Designing a nanobody against a DUF6471 domain protein

An arginine on a target loop is the most distinctive residue of this site, lying between a positively charged stretch and a patch rich in isoleucine. The target is a DUF6471 domain-containing protein from Ralstonia pickettii, and the binder is a 125-residue nanobody. All structures and binding outcomes here are computed predictions, not laboratory measurements.

Target sequence: MGVPESVRGAESKIQRGSFRFSFFIQILKALDSEYPAQWEPYLETDDSWETAAARILRHELDASDMDIHTFAMRLSEMEISIEAETLESIVSLGEFPFSLVLQLSSFAPVSQLCRFVDQKDIEETAGIR

Starting nanobody: EVQLVESGGGLVQPGGSLRLSCAASGFVIYFQGMAWFRQAPGKEREGVSGINAQDGSTYYADSVKGRFTISSDNAKNTVYLQMNSLRPEDTAVYYCARLLFGDVDEDTLGDVDYWGKGTLVTVSS

The two are predicted to dock like this:
């Protein structure tokens, strides 16, 4: 088990989801781990991990009938203040933390994600040595 | 394409001040852990300071506490390092870095996923 600095420190960082979602999906593929079936088309391409992350989040927003403006407003209700234009940029670049996906799921459930969150003490192994 | 471009380095007398800037492109700093490192001649690169641009939490190495201040301007996608009361031992190439994790502490500064090219700071009389 390769935890970056200390076991407690690594668990805290993983549990908060502060690492990029593109890194998370890269690790899932590297470990041949399960992931929500609706993500598979975006992970079977030659695209960068960032592009895949962007497409997955866009898919989940579309599945929830939620546009970027509504997403930004819901985040502000959780005391996460971000302009819709900035959020659009972050989503399009695929450079957002896993915590943003968790926040989306709190008000627009991402199908099967909670299985992954429990299953993903892989987060401990993602910070390996 | 991710880029980090440092600026603001130069020659300054002991006791003086400089402000370094790190302009980021290819990503938005809002959710990111960002940090400054430095490497003095003949020494290992060391962490100086870090900031989580979302919540403003910060980390400082003991050698710079009280003299250096890290900050971010999310609208300009830029991180700053205000360096006051400069000493000759602060002479180094200063690097902007993006961290793997958004959290900033002594441990997370060890997990850099992107480095800037650096800007030279020379503190000399």
């Amino acid at each position: 088990m390769g935890v970056p600095e200390s076991v407690r420190g690594a668990e805290s960082k993983i549990q908060r989801g502060s690492f990029r979602f593109s890194f998370f999906i890269q690790i899932l593929k590297a470990l041949d781990s399960e992931y929500p079936a609706q993500w598979e088309p975006y992970l079977e391409t030659d695209d960068s991990w960032e592009t895949a992350a962007a497409r997955i989040l866009r898919h989940e927003l579309d599945a929830s009938d939620m546009d970027i403006h509504t997403f930004a407003m819901r985040l502000s209700e959780m005391e996460i203040s971000i302009e819709a234009e900035t959020l659009e940029s972050i989503v399009s670049l695929g450079e957002f933390p896993f915590s943003l996906v968790l926040q989306l799921s709190s008000f627009a459930p991402v199908s099967q994600l909670c299985r992954f969150v429990d299953q993903k003490d892989i987060e401990e192994t993602a910070g390996i040595r | 394409e991710v880029q980090l471009v440092e600026s603001g380095g130069g020659l300054v007398q002991p006791g003086g001040s400089l402000r370094l800037s790190c302009a980021a492109s290819g990503f938005v700093i809002y959710f990111q852990g960002m940090a400054w490192f430095r490497q003095a001649p003949g020494k290992e690169r060391e962490g100086v300071s870090g900031i989580n641009a979302q919540d403003g939490s910060t980390y400082y190495a003991d050698s710079v506490k009280g003299r250096f201040t890290i900050s971010s301007d999310n609208a300009k996608n830029t991180v700053y390092l205000q360096m006051n009361s400069l000493r000759p031992e602060d002479t180094a190439v200063y690097y902007c870095a993006r961290l793997l994790f958004g959290d900033v502490d002594e441990d997370t500064l060890g997990d850099v996923d992107y480095w800037g090219k650096g800007t030279l700071v020379t503190v000399s009389s």

Numbering runs sequentially along each chain, not by an antibody scheme, and residues are the binder's unless marked as the target's. The nanobody meets the site through its CDR1 and CDR3 loops. Each round makes substitutions in the current lead, the best design so far, and is compared with it.

1. G102 in CDR3 makes a backbone-to-backbone hydrogen bond with target S18. Is the G102→L variant predicted to bind worse than the starting design? No, it is predicted to bind better, and it becomes the current lead. L102 keeps that bond and adds another from its backbone to target S18. F101 and D103 also gain contacts with that serine, and F31 reaches target I80. Leucine is less flexible than glycine, so it may steady the loop in a shape that suits this pairing.

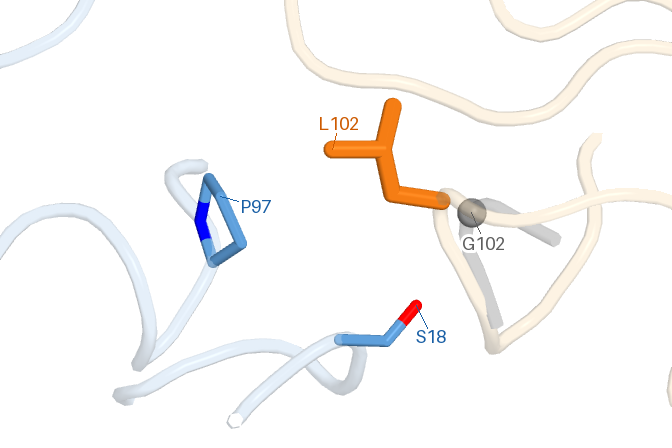
G102→L beside target S18 and P97, with the old side chain in gray, the new one in orange and target residues in blue. Throughout, dashed lines are the polar contacts of just the one model drawn; the text follows the consensus of the predictions, so the two can differ.

2. In CDR1, F27 rests on target E95, F31 sits among target I80, I82, I90, P97 and L100, and Q32 hydrogen-bonds to target R20 and the backbone of target E95. Is F27→K + F31→M + Q32→S cause for worry? Yes, binding is predicted to worsen, so the lead stands. K27 only grazes target L93, M31 loses target I80 and I82, and S32 bonds only to target R20. Thinner hydrophobic packing may be responsible, though no substitution is tested separately.

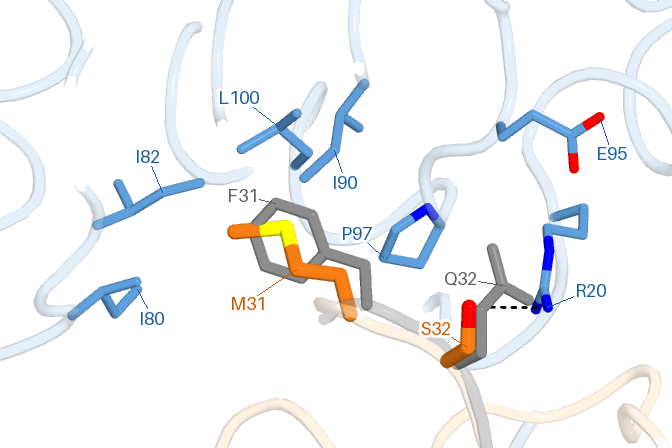
F31→M + Q32→S with target R20, I80, I82, I90, E95, P97 and L100.

3. In CDR3, R98 forms a salt bridge with target E95 and lies against target R20, L100 contacts target F23, and D107 brushes target S6. How would R98→P + L100→V + D107→F change the interaction? It is predicted to weaken it greatly. The variant cannot be placed reliably, so its contacts are unknown. Proline cannot keep the salt bridge and may distort the base of the loop.

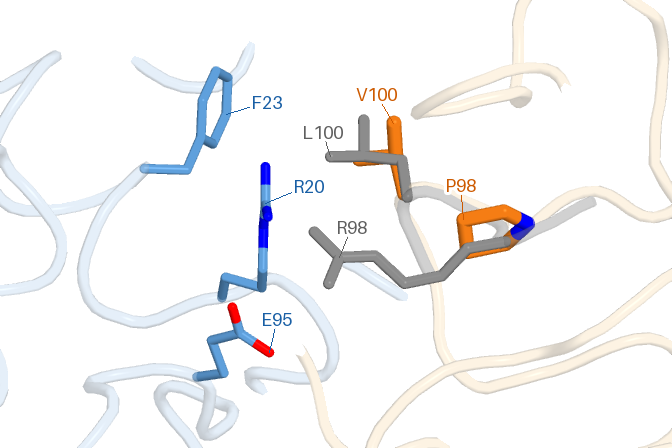
R98→P + L100→V with target R20, F23 and E95.

4. V28 and Y30 in CDR1 both touch target I90, while Y30 also meets target I82 and hydrogen-bonds to the backbone of target S81. D107 skims target S6. Where should V28→P + Y30→M + D107→W rank against the current lead? Above it in predicted binding, so all three are carried forward. P28 covers target T86 and I90, M30 keeps both isoleucines without the hydrogen bond, and W107 has no steady contact at this stage. The nonpolar CDR1 pair may fit the patch better, but the credit cannot be divided.

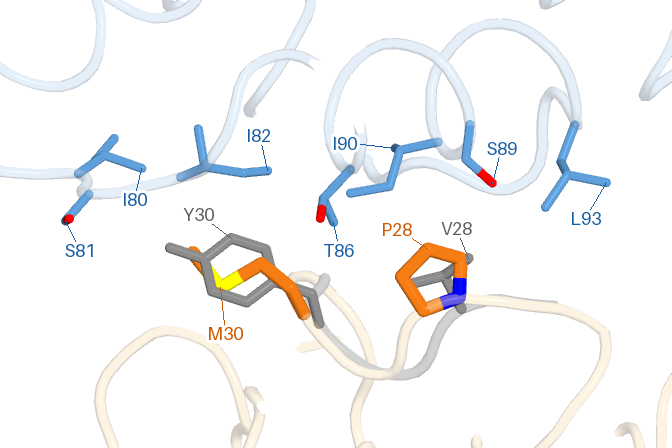
V28→P + Y30→M near target S81, I82, T86 and I90.

5. The binder's L100 now makes only glancing contact with target S18, F19 and R20. Is the L100→P variant a poorer binder in the prediction? No, it is predicted to be a better one, and it takes the lead. P100 touches the same residues just as lightly, and L102 loses its packing against target S18, so the contacts do not explain the gain. Proline may help hold CDR3 in its bound shape.

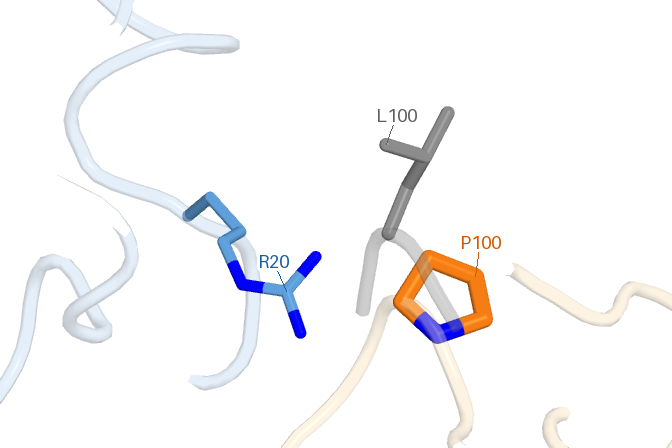
L100→P beside target R20.

6. D113, near the end of CDR3, forms a salt bridge with target R20. Should D113→A raise concern? Yes, predicted binding is far worse, and the aspartate stays. A113 makes no steady target contact. As this is the only substitution, the result suggests that the target's arginine needs a negative partner, perhaps especially with the binder's positive R98 close by.

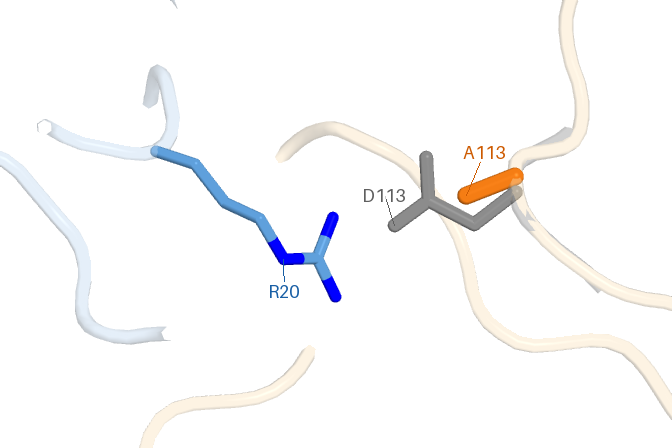
D113→A beside target R20.

7. R98 pairs with target E95, D103 forms a salt bridge with target R16 and contacts target S18, and T108 leans on target K13. What would R98→N + D103→Q + T108→Q do to the interaction? It is expected to weaken it sharply. No dependable bound structure emerges. The loss of charges that support salt bridges is a plausible cause, although each substitution's share is unknown.

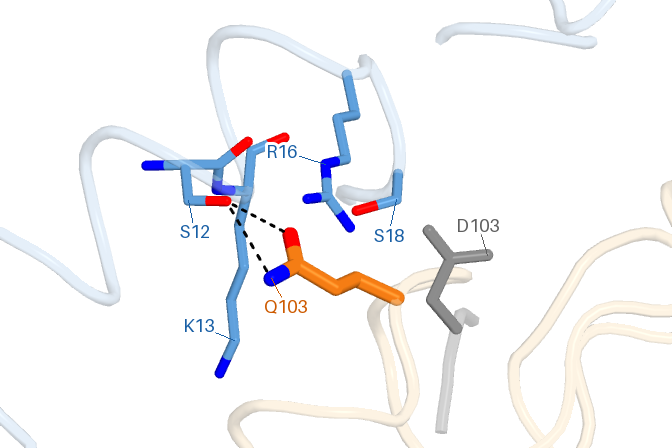
D103→Q with target S12, K13, R16 and S18.

8. A53 in CDR2 has no steady contact with the target. How should A53→V rank against the current lead? About level in predicted binding, so it is not kept. Valine finds no steady partner either, which probably explains why the added bulk matters little.

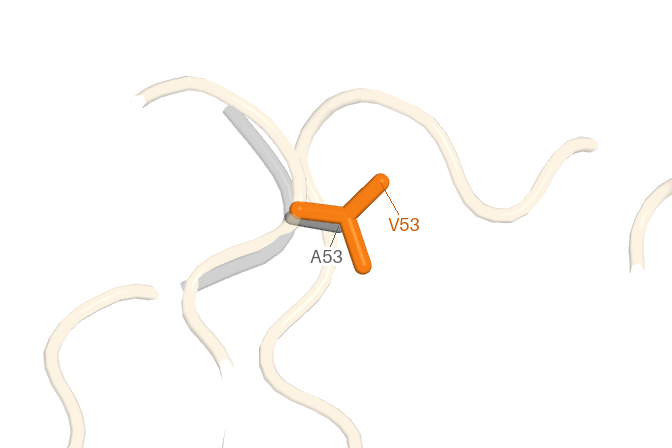
A53→V, with no target residue near enough to be drawn.

9. Q54 in CDR2 grazes target I80 and Q103, while R98 and D113 pair with target E95 and R20, respectively. Is Q54→W + R98→T + D113→Q predicted to bind worse than the current lead? Yes, far worse. The modelled complex is too uncertain to read contacts from. Removing both salt bridges is the likely problem, and it would mask any effect of the tryptophan.

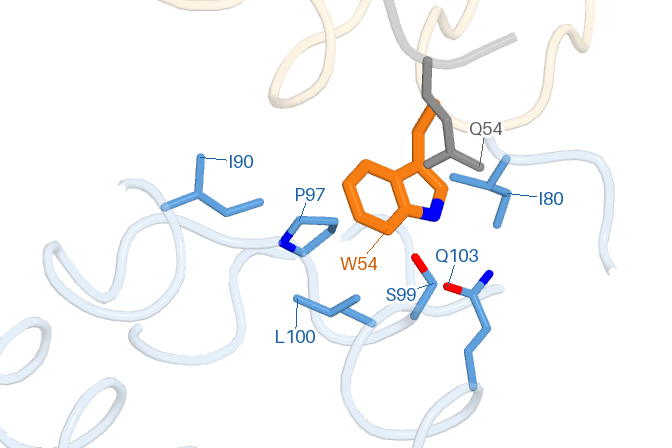
Q54→W with target I80, I90, P97, S99, L100 and Q103.

10. Q32 hydrogen-bonds to target R20 and E95, F101 lies against target K13, S18 and F19, and D113 pairs with target R20. Is there reason to fear Q32→E + F101→I + D113→Y? Yes, predicted binding falls steeply. The binder has no reliable placement. Losing the aspartate may be enough, as in round 6, and a new negative charge at position 32 does not rescue this combination.

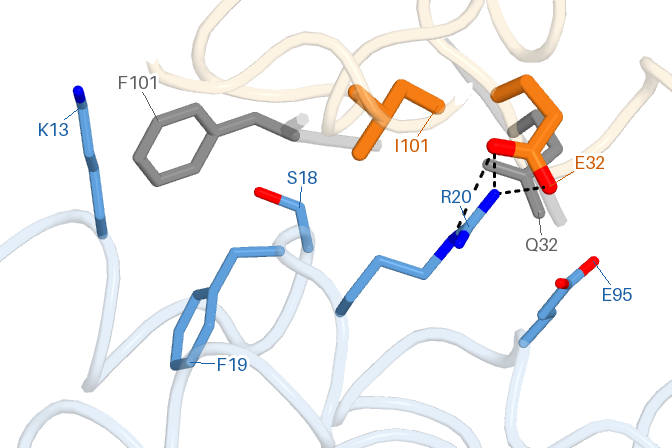
Q32→E + F101→I with target K13, S18, F19, R20 and E95.

11. P100 skims target S18, F19 and R20, F101 contacts target K13, S18 and F19, and L102 bonds to target S18 while touching target P97. How would P100→Y + F101→Y + L102→F affect the interaction? It is predicted to make it much weaker. Y100 reaches target R20 and F23, and F102 spreads over target S18, F19, R20, F96 and P97. However, Q32 loses its hydrogen bonds to target R20 and E95, and the L99 backbone loses its bond to target R20. The bulky rings may disturb the polar network around that arginine, at a cost their extra packing does not repay.

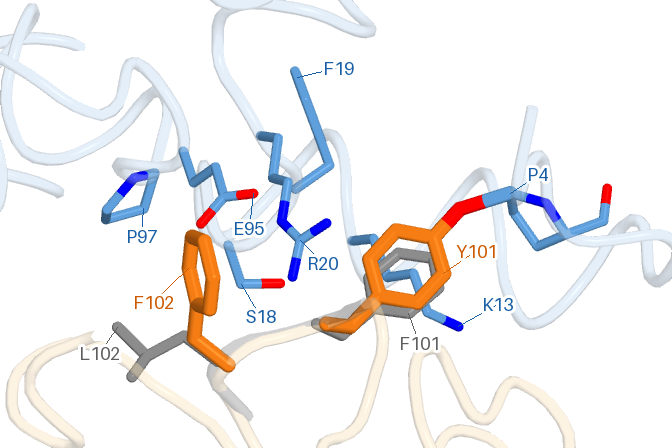
F101→Y + L102→F near target K13, S18, F19, R20 and P97.

12. Q32 links target R20 and E95, R98 pairs with target E95, and D105 in CDR3 forms a salt bridge with target K13. Where does Q32→W + R98→H + D105→Q rank against the current lead? Far below it in predicted binding. No trustworthy arrangement is found. Placing a large ring at a polar contact while giving up charge pairs could account for this, but the effects are not separated.

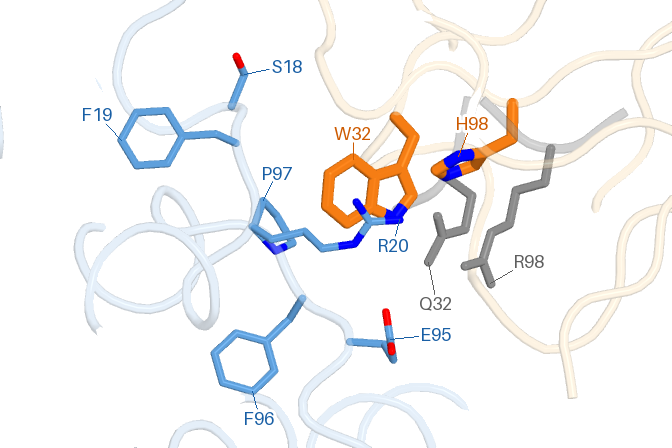
Q32→W + R98→H with target S18, F19, R20, E95, F96 and P97.

13. G26 in CDR1 brushes target L93, the L99 backbone bonds to target R20, and F101 rests on target K13, S18 and F19. Is G26→F + L99→E + F101→V worse at binding than the current lead? Yes, it is predicted to be much worse. F26 still only grazes target L93, E99 loses the bond to target R20, and V101 no longer meets target S18. L102 and D103 each lose a backbone bond to that serine, although D103 gains a different one. These changes suggest that CDR3 shifts out of its favored alignment.

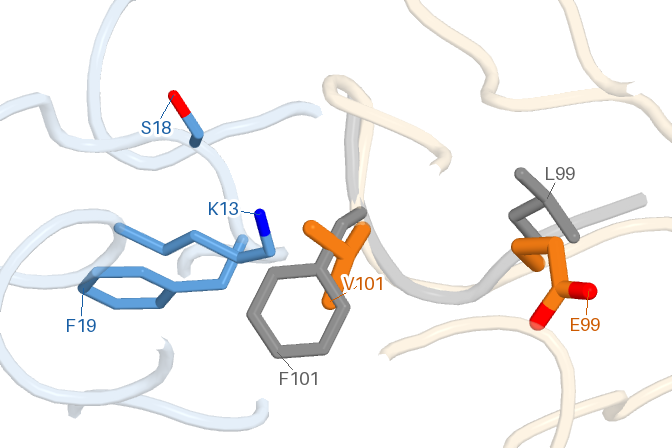
L99→E + F101→V with target K13, S18 and F19.

14. R98 pairs with target E95 but also sits near the like charge of target R20. Should R98→G be a worry? Yes, binding is predicted to worsen greatly. The complex can no longer be modelled with confidence. The salt bridge, and perhaps the side chain's support for the loop, seem to outweigh any repulsion, which fits the poor showing of every variant that replaces R98.

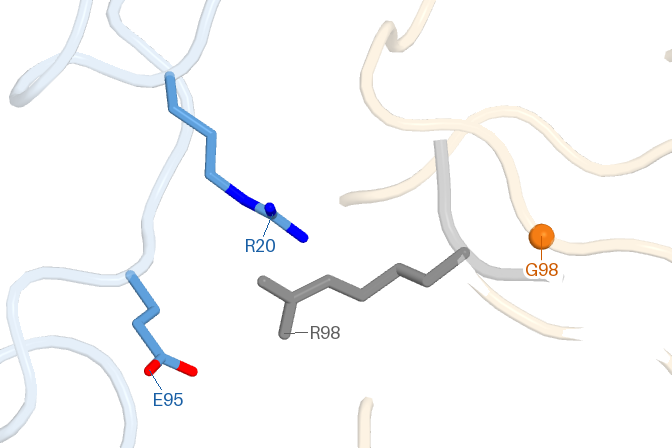
R98→G with target R20 and E95.

15. Y114 at the end of CDR3 lightly touches target E95. How would Y114→F change the interaction? By the prediction, it would hardly change it, and the lead is retained. F114 has no steady contact. L102 and D103 each lose a backbone bond to target S18, W107 loses a contact it now makes with target A10, and L102 gains packing against target S18. Despite these shifts, the tyrosine hydroxyl appears dispensable.

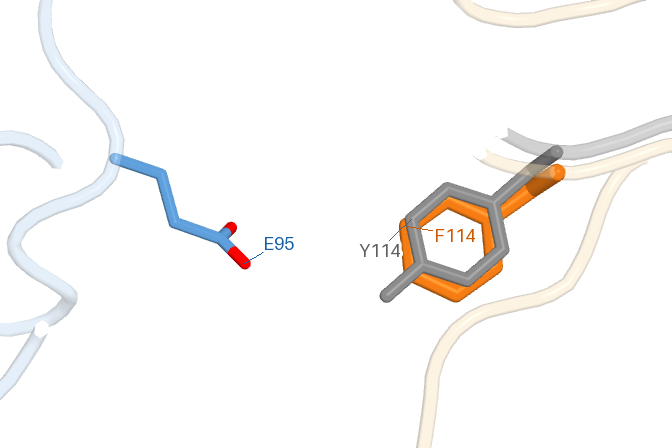
Y114→F beside target E95.

16. P28 covers target T86 and I90, F31 sits in the target's hydrophobic patch, and F101 meets target K13, S18 and F19. How should P28→F + F31→A + F101→Y rank? Far below the current lead in predicted binding. Its position on the target is unresolved. Alanine probably leaves much of the patch uncovered, though the other substitutions may contribute.

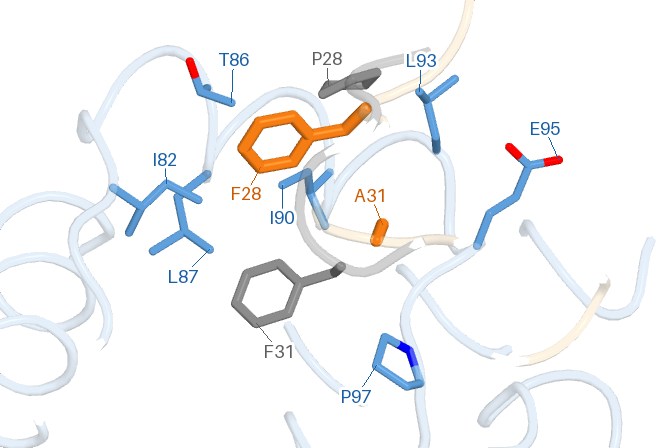
P28→F + F31→A laid onto the earlier design's pose, near target I82, T86, I90 and P97.

17. G26 skims target L93, F31 contacts target I80, I82, I90, P97 and L100, and T108 touches target K13. Is G26→Y + F31→L + T108→V expected to bind worse than the current lead? Yes, by a wide margin. There is no reliable structure to inspect. Leucine is hydrophobic but may lack the ring's reach, an inference the accompanying substitutions leave uncertain.

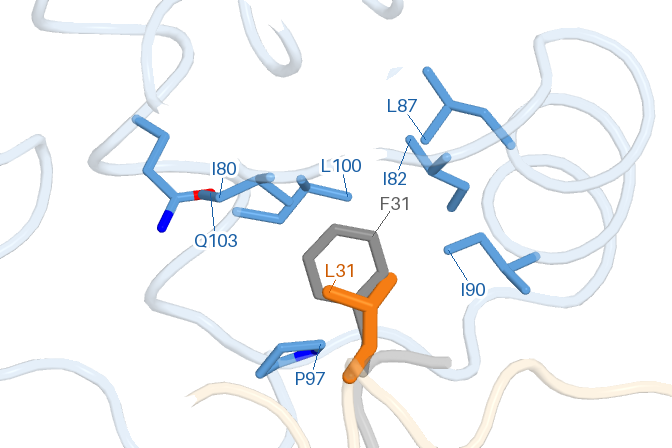
F31→L among target I80, I82, L87, I90, P97, L100 and Q103.

18. The F31 ring lies against target I80, I82, I90, P97 and L100. Is F31→G cause for concern? Yes, predicted binding is far weaker, and the lead is unchanged. No convincing bound arrangement appears. Glycine removes the whole side chain and may loosen CDR1, and this lone substitution supports the view that F31 is a hydrophobic anchor.

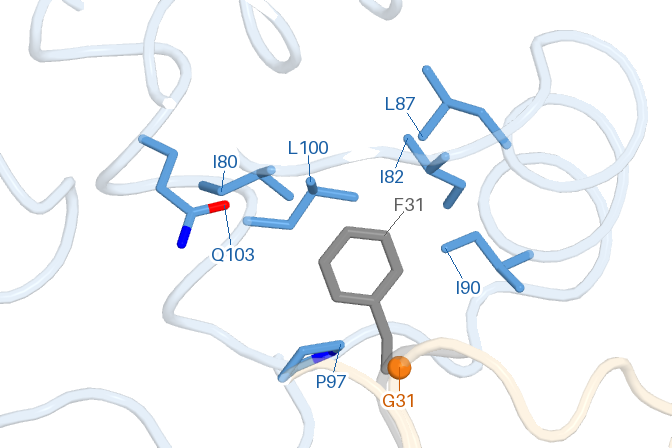
F31→G among target I80, I82, L87, I90, P97, L100 and Q103.

The best design is the lead from round 5, carrying V28→P + Y30→M + L100→P + G102→L + D107→W. It is predicted to bind far better than the start, with a confidently modelled interface.

Final nanobody: EVQLVESGGGLVQPGGSLRLSCAASGFPIMFQGMAWFRQAPGKEREGVSGINAQDGSTYYADSVKGRFTISSDNAKNTVYLQMNSLRPEDTAVYYCARLPFLDVDEWTLGDVDYWGKGTLVTVSS

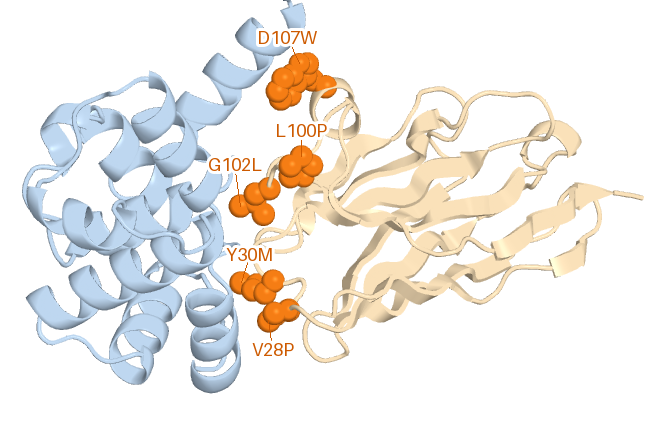
The final complex, with the target in pale blue, the binder in pale orange and side chains that differ from the start as orange spheres.

Against this target, the predictions favor phenylalanine at binder position 31 on the isoleucine-rich patch, flanked by nonpolar residues such as P28 and M30. They also favor arginine at 98 for target E95 and aspartate at 113 for target R20, with Q32 and the L99 backbone adding hydrogen bonds. Single substitutions support positions 31, 98 and 113 directly.

Along CDR3, the predictions favor P100 and L102, which may hold the backbone against target S18. In the final model, D103 and D105 pair with target R16 and K13, respectively, while F101, W107 and T108 gather on that lysine, though none of these is tested alone. The modest changes at 53 and 114 bring no predicted gain. The computed results argue against removing the charges at 98 and 113, shrinking F31, or filling positions 100 to 102 entirely with aromatic rings.